# Fitting a minibinder to the strands of y4wH

The surface this binder covers on y4wH, an uncharacterized protein from Sinorhizobium fredii, is built mostly from strands. Hydrophobic side chains lie among polar ones, with charged loops alongside.

Target sequence: MKHIVATLFGILFATAANAAGDSHVLASFPELERALTTGKPVTVTVDLGMCTPATSDTPSTKTRGGVSIDGYRITSDGTLAFADQHFTIDRDGKPVIQFLRYRIRPDGGAEFTMVVFNVPSYERKGTSRVYKCSIGHGLSFFSSQ

Starting minibinder, 81 residues: MPTLEEIERQLQALGPENPEELLAQFKMGLEHFQANPQIQRLKVDAVIWREGKEDNPLVYRAVLDRETGKAEVRKLPYYPF

Folding the sequences together gives this model.
């Protein structure tokens, strides 16, 4: 019964808790690559407070979030690349397209890039934000298997 | 073409606390989709930013699909980025 009460208020993680309850942490690049290449669903969580801004125009932040990996690519140098793109309303009430790019190197080093475009003009809003992270430090990967 | 009525029905079935504000954001995304016929599939994230909980917004996603003509609405467990 306490779980039902927690479900009423903790809906944020009630469905994710079922997935997270069976989740396996992918703590290394070989584990991450193996999970993806064998067709397992993978989720990444992001904590930018544990990452380092990679450009002078990139602000420090403690923003947290995540995405499921829908599609990915392994480049010729072994880098894992995936992205997410979506329409949303920014905090000023303006419509934007957010483009999020992840690049994970075989040594576990990673780069997260966010680019925002105004709509309908598709002009870039501000400069790209770039963060350096690593597997287990700013980026965490999970599979349900 | 997905319709606002379809999106509203699915959103209401999820029981959100702020259905009118979420639907207004979904309407803006649907209008963008309608105005851009080259876009075959659009993810629209409607967000409720809560005072004192700015690190934990409520997020709902509508995926609009031109080929099927359908929308799929679900709640996201966290902010997508």
């Amino acid at each position: 019964m306490k779980h039902i009460v927690a479900t009423l208020f903790g809906i944020l993680f009630a469905t994710a808790a079922n997935a997270a309850g069976d989740s396996h942490v992918l703590a290394s690049f070989p584990e991450l690559e193996r999970a993806l290449t064998t067709g397992k669903p993978v989720t990444v969580t992001v904590d930018l407070g544990m990452c380092t801004p990679a450009t002078s125009d990139t602000p420090s932040t403690k923003t947290r979030g995540g995405v499921s990996i829908d599609g990915y690519r392994i480049t010729s140098d072994g880098t894992l690349a995936f992205a997410d793109q979506h329409f949303t309303i920014d905090r000023d009430g303006k419509p934007v397209i957010q483009f999020l790019r992840y690049r994970i190197r075989p040594d576990g080093g990673a780069e997260f890039t966010m680019v925002v475009f105004n709509v309908p003009s598709y002009e870039r809003k501000g400069t790209s934000r770039v963060y350096k992270c690593s597997i287990g430090h700013g980026l965490s990967f999970f599979s349900s298997q | 073409m997905p319709t606002l009525e379809e999106i509203e029905r699915q959103l209401q079935a999820l029981g959100p606390e702020n259905p009118e504000e979420l639907l207004a954001q979904f309407k803006m995304g649907l209008e963008h989709f309608q105005a851009n016929p080259q876009i075959q599939r659009l993810k629209v994230d409607a967000v409720i930013w809560r005072e004192g909980k700015e690190d934990n917004p409520l997020v709902y996603r509508a995926v609009l699909d031109r080929e099927t003509g359908k929308a799929e609405v679900r709640k996201l467990p966290y902010y997508p980025f």

Every structure and binding effect here is computed rather than measured.

At the start, the binder's first strand pairs with the target backbone at F87 and T88. Its second helix covers target F87, I89 and P95, and its tail reaches target V46, L48 and F112. We compare each variant with the baseline, the best design so far.

## The tail and the loop after the first strand

If we built Q12K with Y78D, would it beat the baseline at binding? By prediction, yes, slightly. Binder position 12, in the first helix, has no lasting target contact either way. In the tail, Y78 rests against target G65 and G66, whereas aspartate only grazes target R64. The binder shifts: its Y79 loses hydrogen bonds and its R61 a salt bridge, but its E54 pairs with target R91 and its D55 hydrogen-bonds to target T61 and the K62 backbone. Neither mutation can take sole credit, and both enter the baseline.

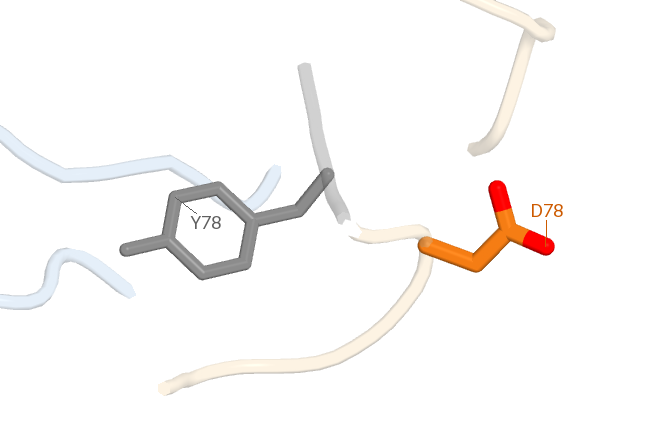
Y78D, with the old binder laid onto the new pose, old side chain gray and new orange; target residues, blue elsewhere, are too distant to draw. Each close-up shows one of several predicted models, with close polar atoms joined by dashes; the text follows the consensus of the predictions, so the two can differ.

Is D55T likely to make the binder stickier? No, it is predicted to be slightly less sticky. Aspartate in this loop bonds to target T61 and K62, while threonine finds no steady partner, and binder E54 loses its salt bridge too. A hydroxyl probably lacks the carboxylate's reach. We keep D55.

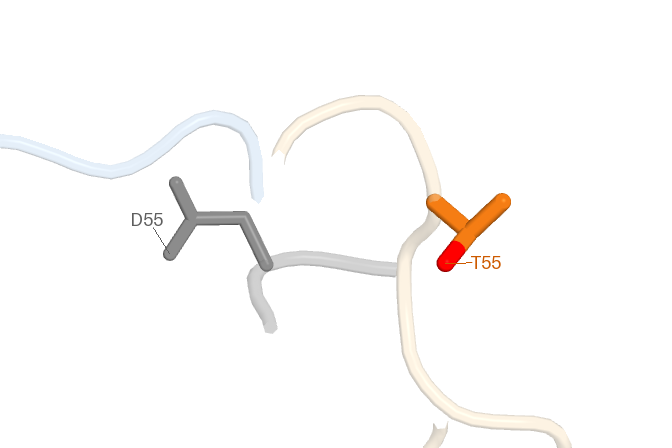
D55T, with the old binder laid onto the new pose and no target residue near enough to draw.

## Around the target's F87 and the flanking loops

Is V44F predicted to be the better binder? No, far worse. Valine in the first strand sits against target F87. Phenylalanine also reaches target I89, but binder M28 and L42 lose touch with target F87, and binder H32 with target V119. The ring seems to crowd out its neighbours, so valine stays.

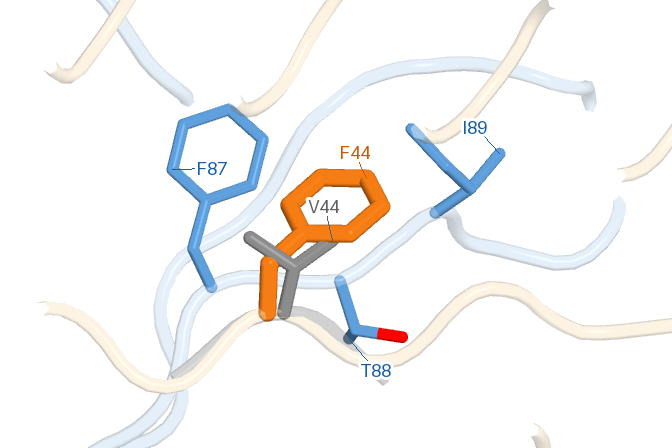
V44F beside target F87, T88 and I89.

Suppose we made G29A: would it outdo the baseline? It is expected to fall short. Glycine in the second helix only brushes target F87, and alanine's methyl makes fuller contact. Yet the pose shifts, binder M28 leaves that ring, and binder D45 and W49 meet the target's N-terminal segment. Even a methyl may be too much here, and we keep glycine.

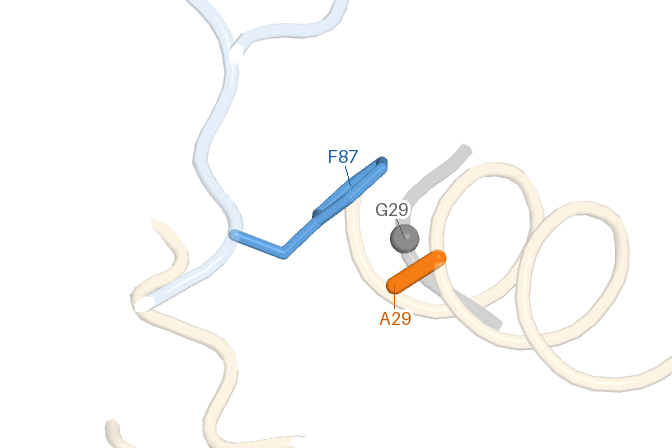
G29A beside target F87.

Should D55Y make the binder stickier? No, the prediction is weaker binding. Tyrosine lies against target K62 and T63 but gives up aspartate's hydrogen bonds, and binder E54 again loses its salt bridge. As with threonine, disturbing these polar contacts is a plausible cost. The baseline stands.

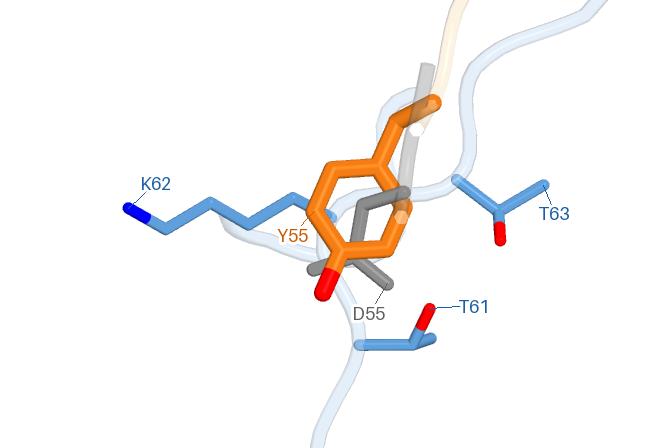
D55Y beside target T61, K62 and T63.

Do Q25R and V44F together give a better predicted binder? No, a far worse one. In the baseline, Q25 of the second helix meets target I89, and binder V44 meets target F87. The variant cannot be placed reliably on the target, so it offers no contacts to interpret. V44F does badly alone, which leaves arginine's effect unknown. Neither is kept.

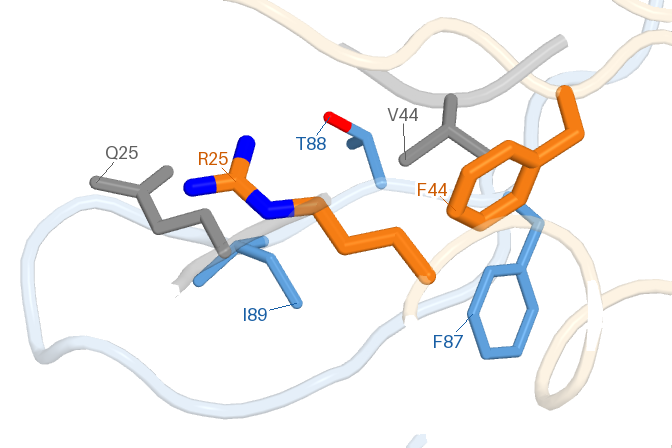
V44F and Q25R with target F87, T88 and I89.

Would V44W, once built, bind better than the baseline? It is predicted to fall far short. Tryptophan extends beyond valine's contact with target F87 to I89 and P95, while binder M28 loses both target F87 and P95. Like phenylalanine, it appears to gain contacts at the helix's expense. Valine remains.

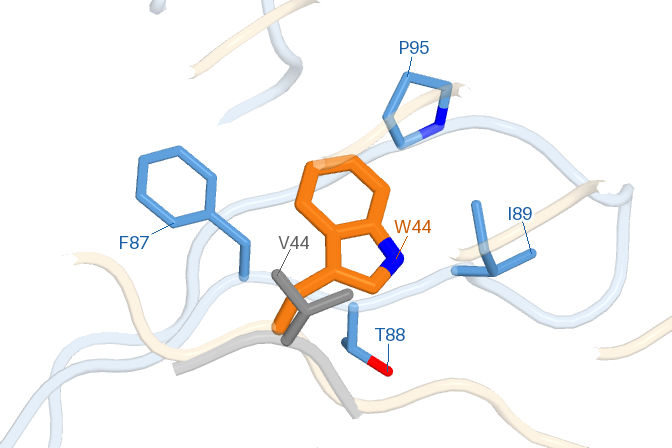
V44W beside target F87, T88, I89 and P95.

## Loops facing the target's R91 and R64

Are P2A, W49Y and N56E likely to make the binder stickier? No, predicted binding is about unchanged. Binder position 2 has no steady target contact, tyrosine takes over tryptophan's place against target R91, and binder position 56 still just skims target R64. Binder D55 loses its hydrogen bonds while the tail gains contacts, perhaps an even trade. None is carried forward.

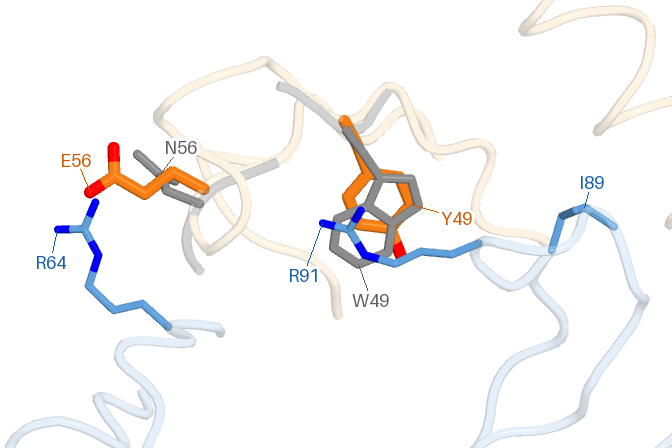
W49Y and N56E with target R64, I89 and R91.

Is W49Q predicted to bind better? Yes, and it joins the baseline. The broad ring lying against target R91 gives way to a flexible amide that hardly reaches it, and binder E54 loses its salt bridge. Meanwhile, binder N56 gains hydrogen bonds to the target backbone at K62 and R64. The mutated residue's own contacts do not explain the gain, which may come from the loop resettling.

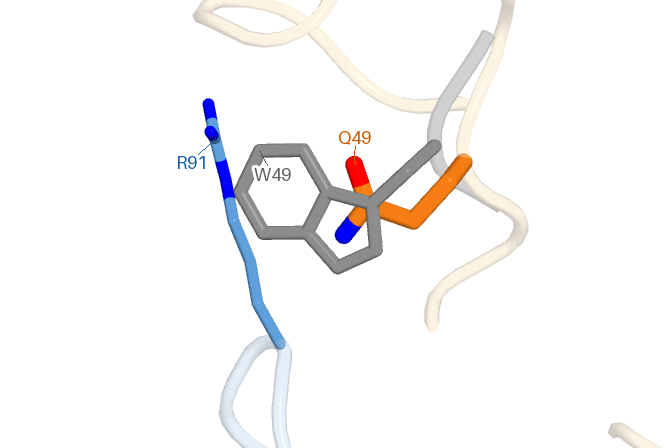
W49Q beside target R91.

## The central patch and its edges

If we built H32V, L42F and R61Q together, would they beat the baseline? Probably not; the two are predicted to be even. Binder H32 touches target F87, V119 and Y122, and valine keeps only the first, but in the shifted pose binder N36 takes over the hydrogen bond to target Y122, possibly compensating. Binder F42 meets target F87 as leucine does, and binder Q61 drops arginine's faint contact with target H86. The baseline is unchanged.

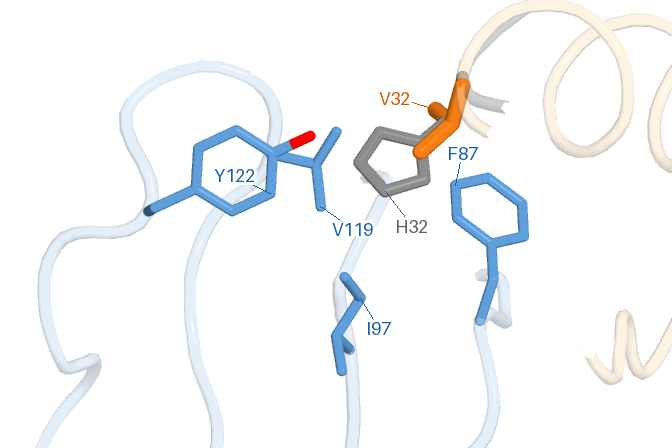
H32V with target F87, I97, V119 and Y122.

Might L42Y, R61A and Y79Q make the binder stickier? No, it is modelled as far less sticky. Binder Y42 still meets target F87, binder A61 loses the light touch on target H86, and the tail's Q79 only grazes target T63 and R64, where tyrosine lies against the arginine. The pose shifts and binder H32 loses target Y122. Binder D78 gains a salt bridge to target R64, apparently too little to compensate. We cannot single out a culprit, and keep none.

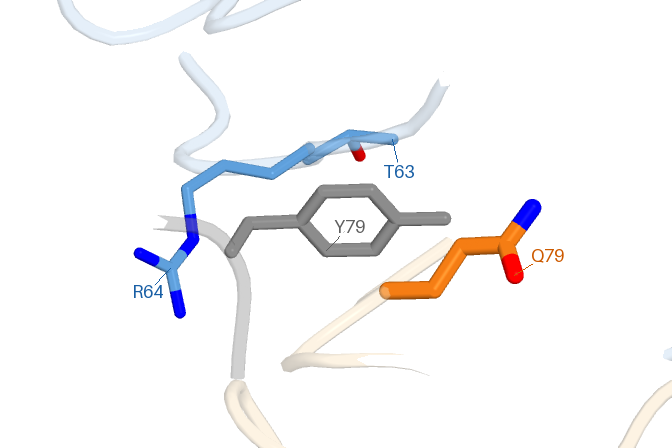
Y79Q near target T63 and R64, with the old binder laid onto the new pose.

Is E54D with N56Y the better predicted binder? No, far worse, so both are dropped. The shorter D54 in the binder's loop keeps its backbone hydrogen bond to target R91 but no longer lies against it. Binder Y56 retains asparagine's bond to the target's K62 backbone and trades the one at R64 for packing. As the pose moves, binder M28 loses target P95 and binder H32 loses packing with target Y122, suggesting that loop changes can unsettle the helix.

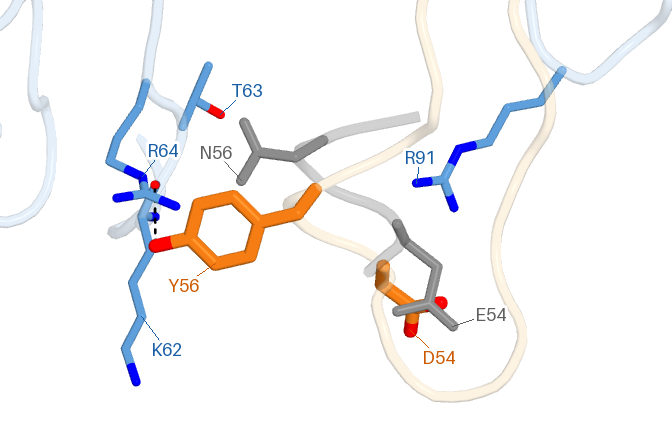
N56Y and E54D with target K62, T63, R64 and R91.

## The tail, the paired strand and the helix

Would a variant with Q49W, E72T and F81L outbind the baseline? By prediction, yes, and all three are adopted. Tryptophan again rests against target R91, while position 72, in the binder's third strand, has no steady target contact either way. Binder F81, which in this baseline lies against only target T45, becomes a leucine nestled among target V46, L48, T63, R64 and F112. In the shifted pose, the backbones of binder D78, Y79 and L81 hydrogen-bond to target R64. Leucine may fit this hydrophobic patch more easily than a rigid ring, though no variant isolates it.

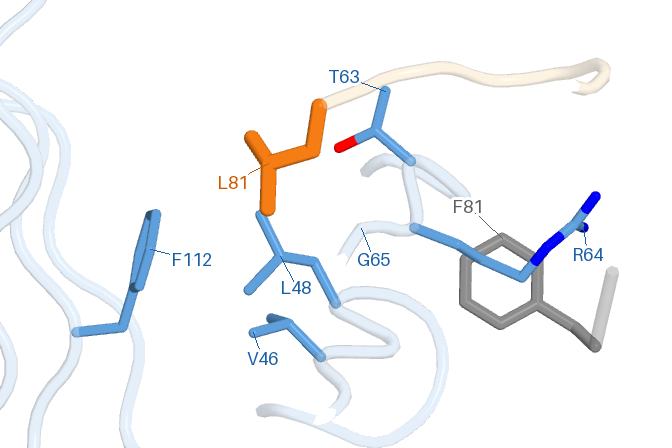
F81L among target V46, L48, T63, R64, G65 and F112, with the old binder laid onto the new pose.

Are K43Y, D45Y and D78Q likely to tighten the grip? No, it is predicted to be far weaker. Both tyrosines preserve the first strand's backbone pairing, and they hydrogen-bond to target D70 and H86, respectively. But binder K43's salt bridge to target D84 disappears. The pose shifts, binder Q78 leans on target R64 and G65, and both it and binder Y79 lose their backbone bonds to that arginine. Lost charge pairing or the displaced tail could be responsible. None is kept.

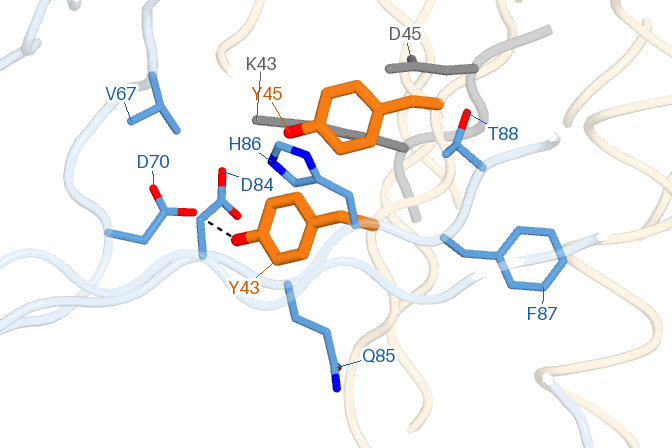
D45Y and K43Y with target residues including D70, D84, H86 and F87.

Is M28Q predicted to be the better binder? No, worse. Methionine spans target F87, I89 and P95 from the second helix, while glutamine reaches only the first two, and the tail also loses bonds to target R64. A polar amide probably suits this greasy surface less well. Methionine stays.

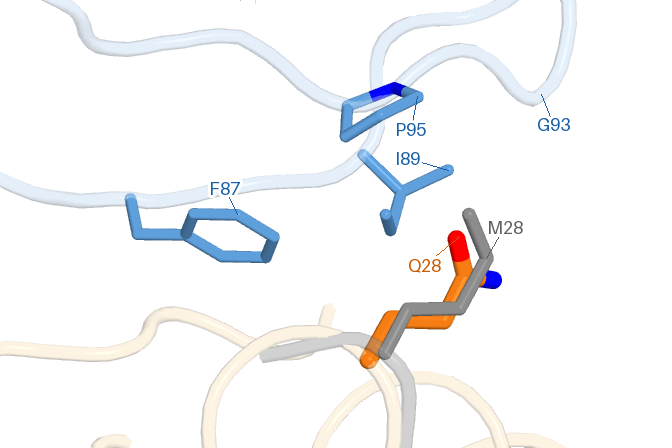
M28Q beside target F87, I89, G93 and P95.

## What this surface wants

The best design overall carries Q12K, E72T, Y78D and F81L, with its W49 restored. It has a confidently modelled interface and is predicted to bind far better than the start.

Its sequence: MPTLEEIERQLKALGPENPEELLAQFKMGLEHFQANPQIQRLKVDAVIWREGKEDNPLVYRAVLDRETGKATVRKLPDYPL

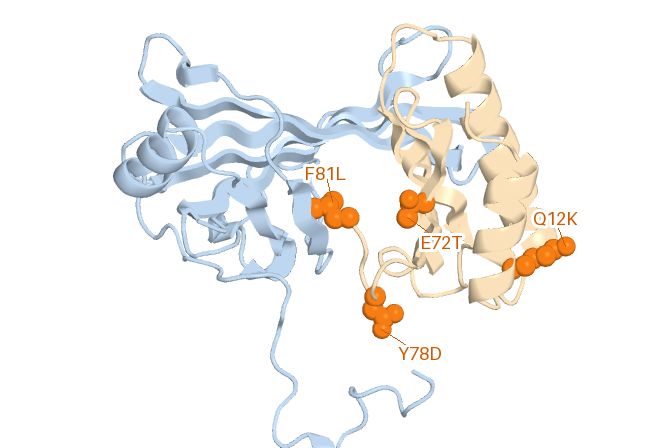
The whole final complex, target pale blue and binder pale orange, with side chains that differ from the start as orange spheres.

Over the target's F87, I89 and P95, the predictions favor close packing without added bulk: on the binder, a compact V44, a hydrophobic M28 and glycine at 29. Binder positions 32 and 42 also cover this patch and tolerate valine and phenylalanine in one combination. Binder K43 and D45 supply the strand pairing, with lysine's positive charge facing target D84.

At the edges, the predictions favor a binder loop with short hydrogen-bonding residues at 55 and 56, and a tail whose backbone bonds to target R64, with tyrosine at 79 and leucine at 81. Apart from D55, these edge preferences rest on combined mutations. Above all, the predictions favor avoiding aromatic rings at binder position 44, and also a polar amide at 28 or any added contact that pulls the helix away from the target's F87.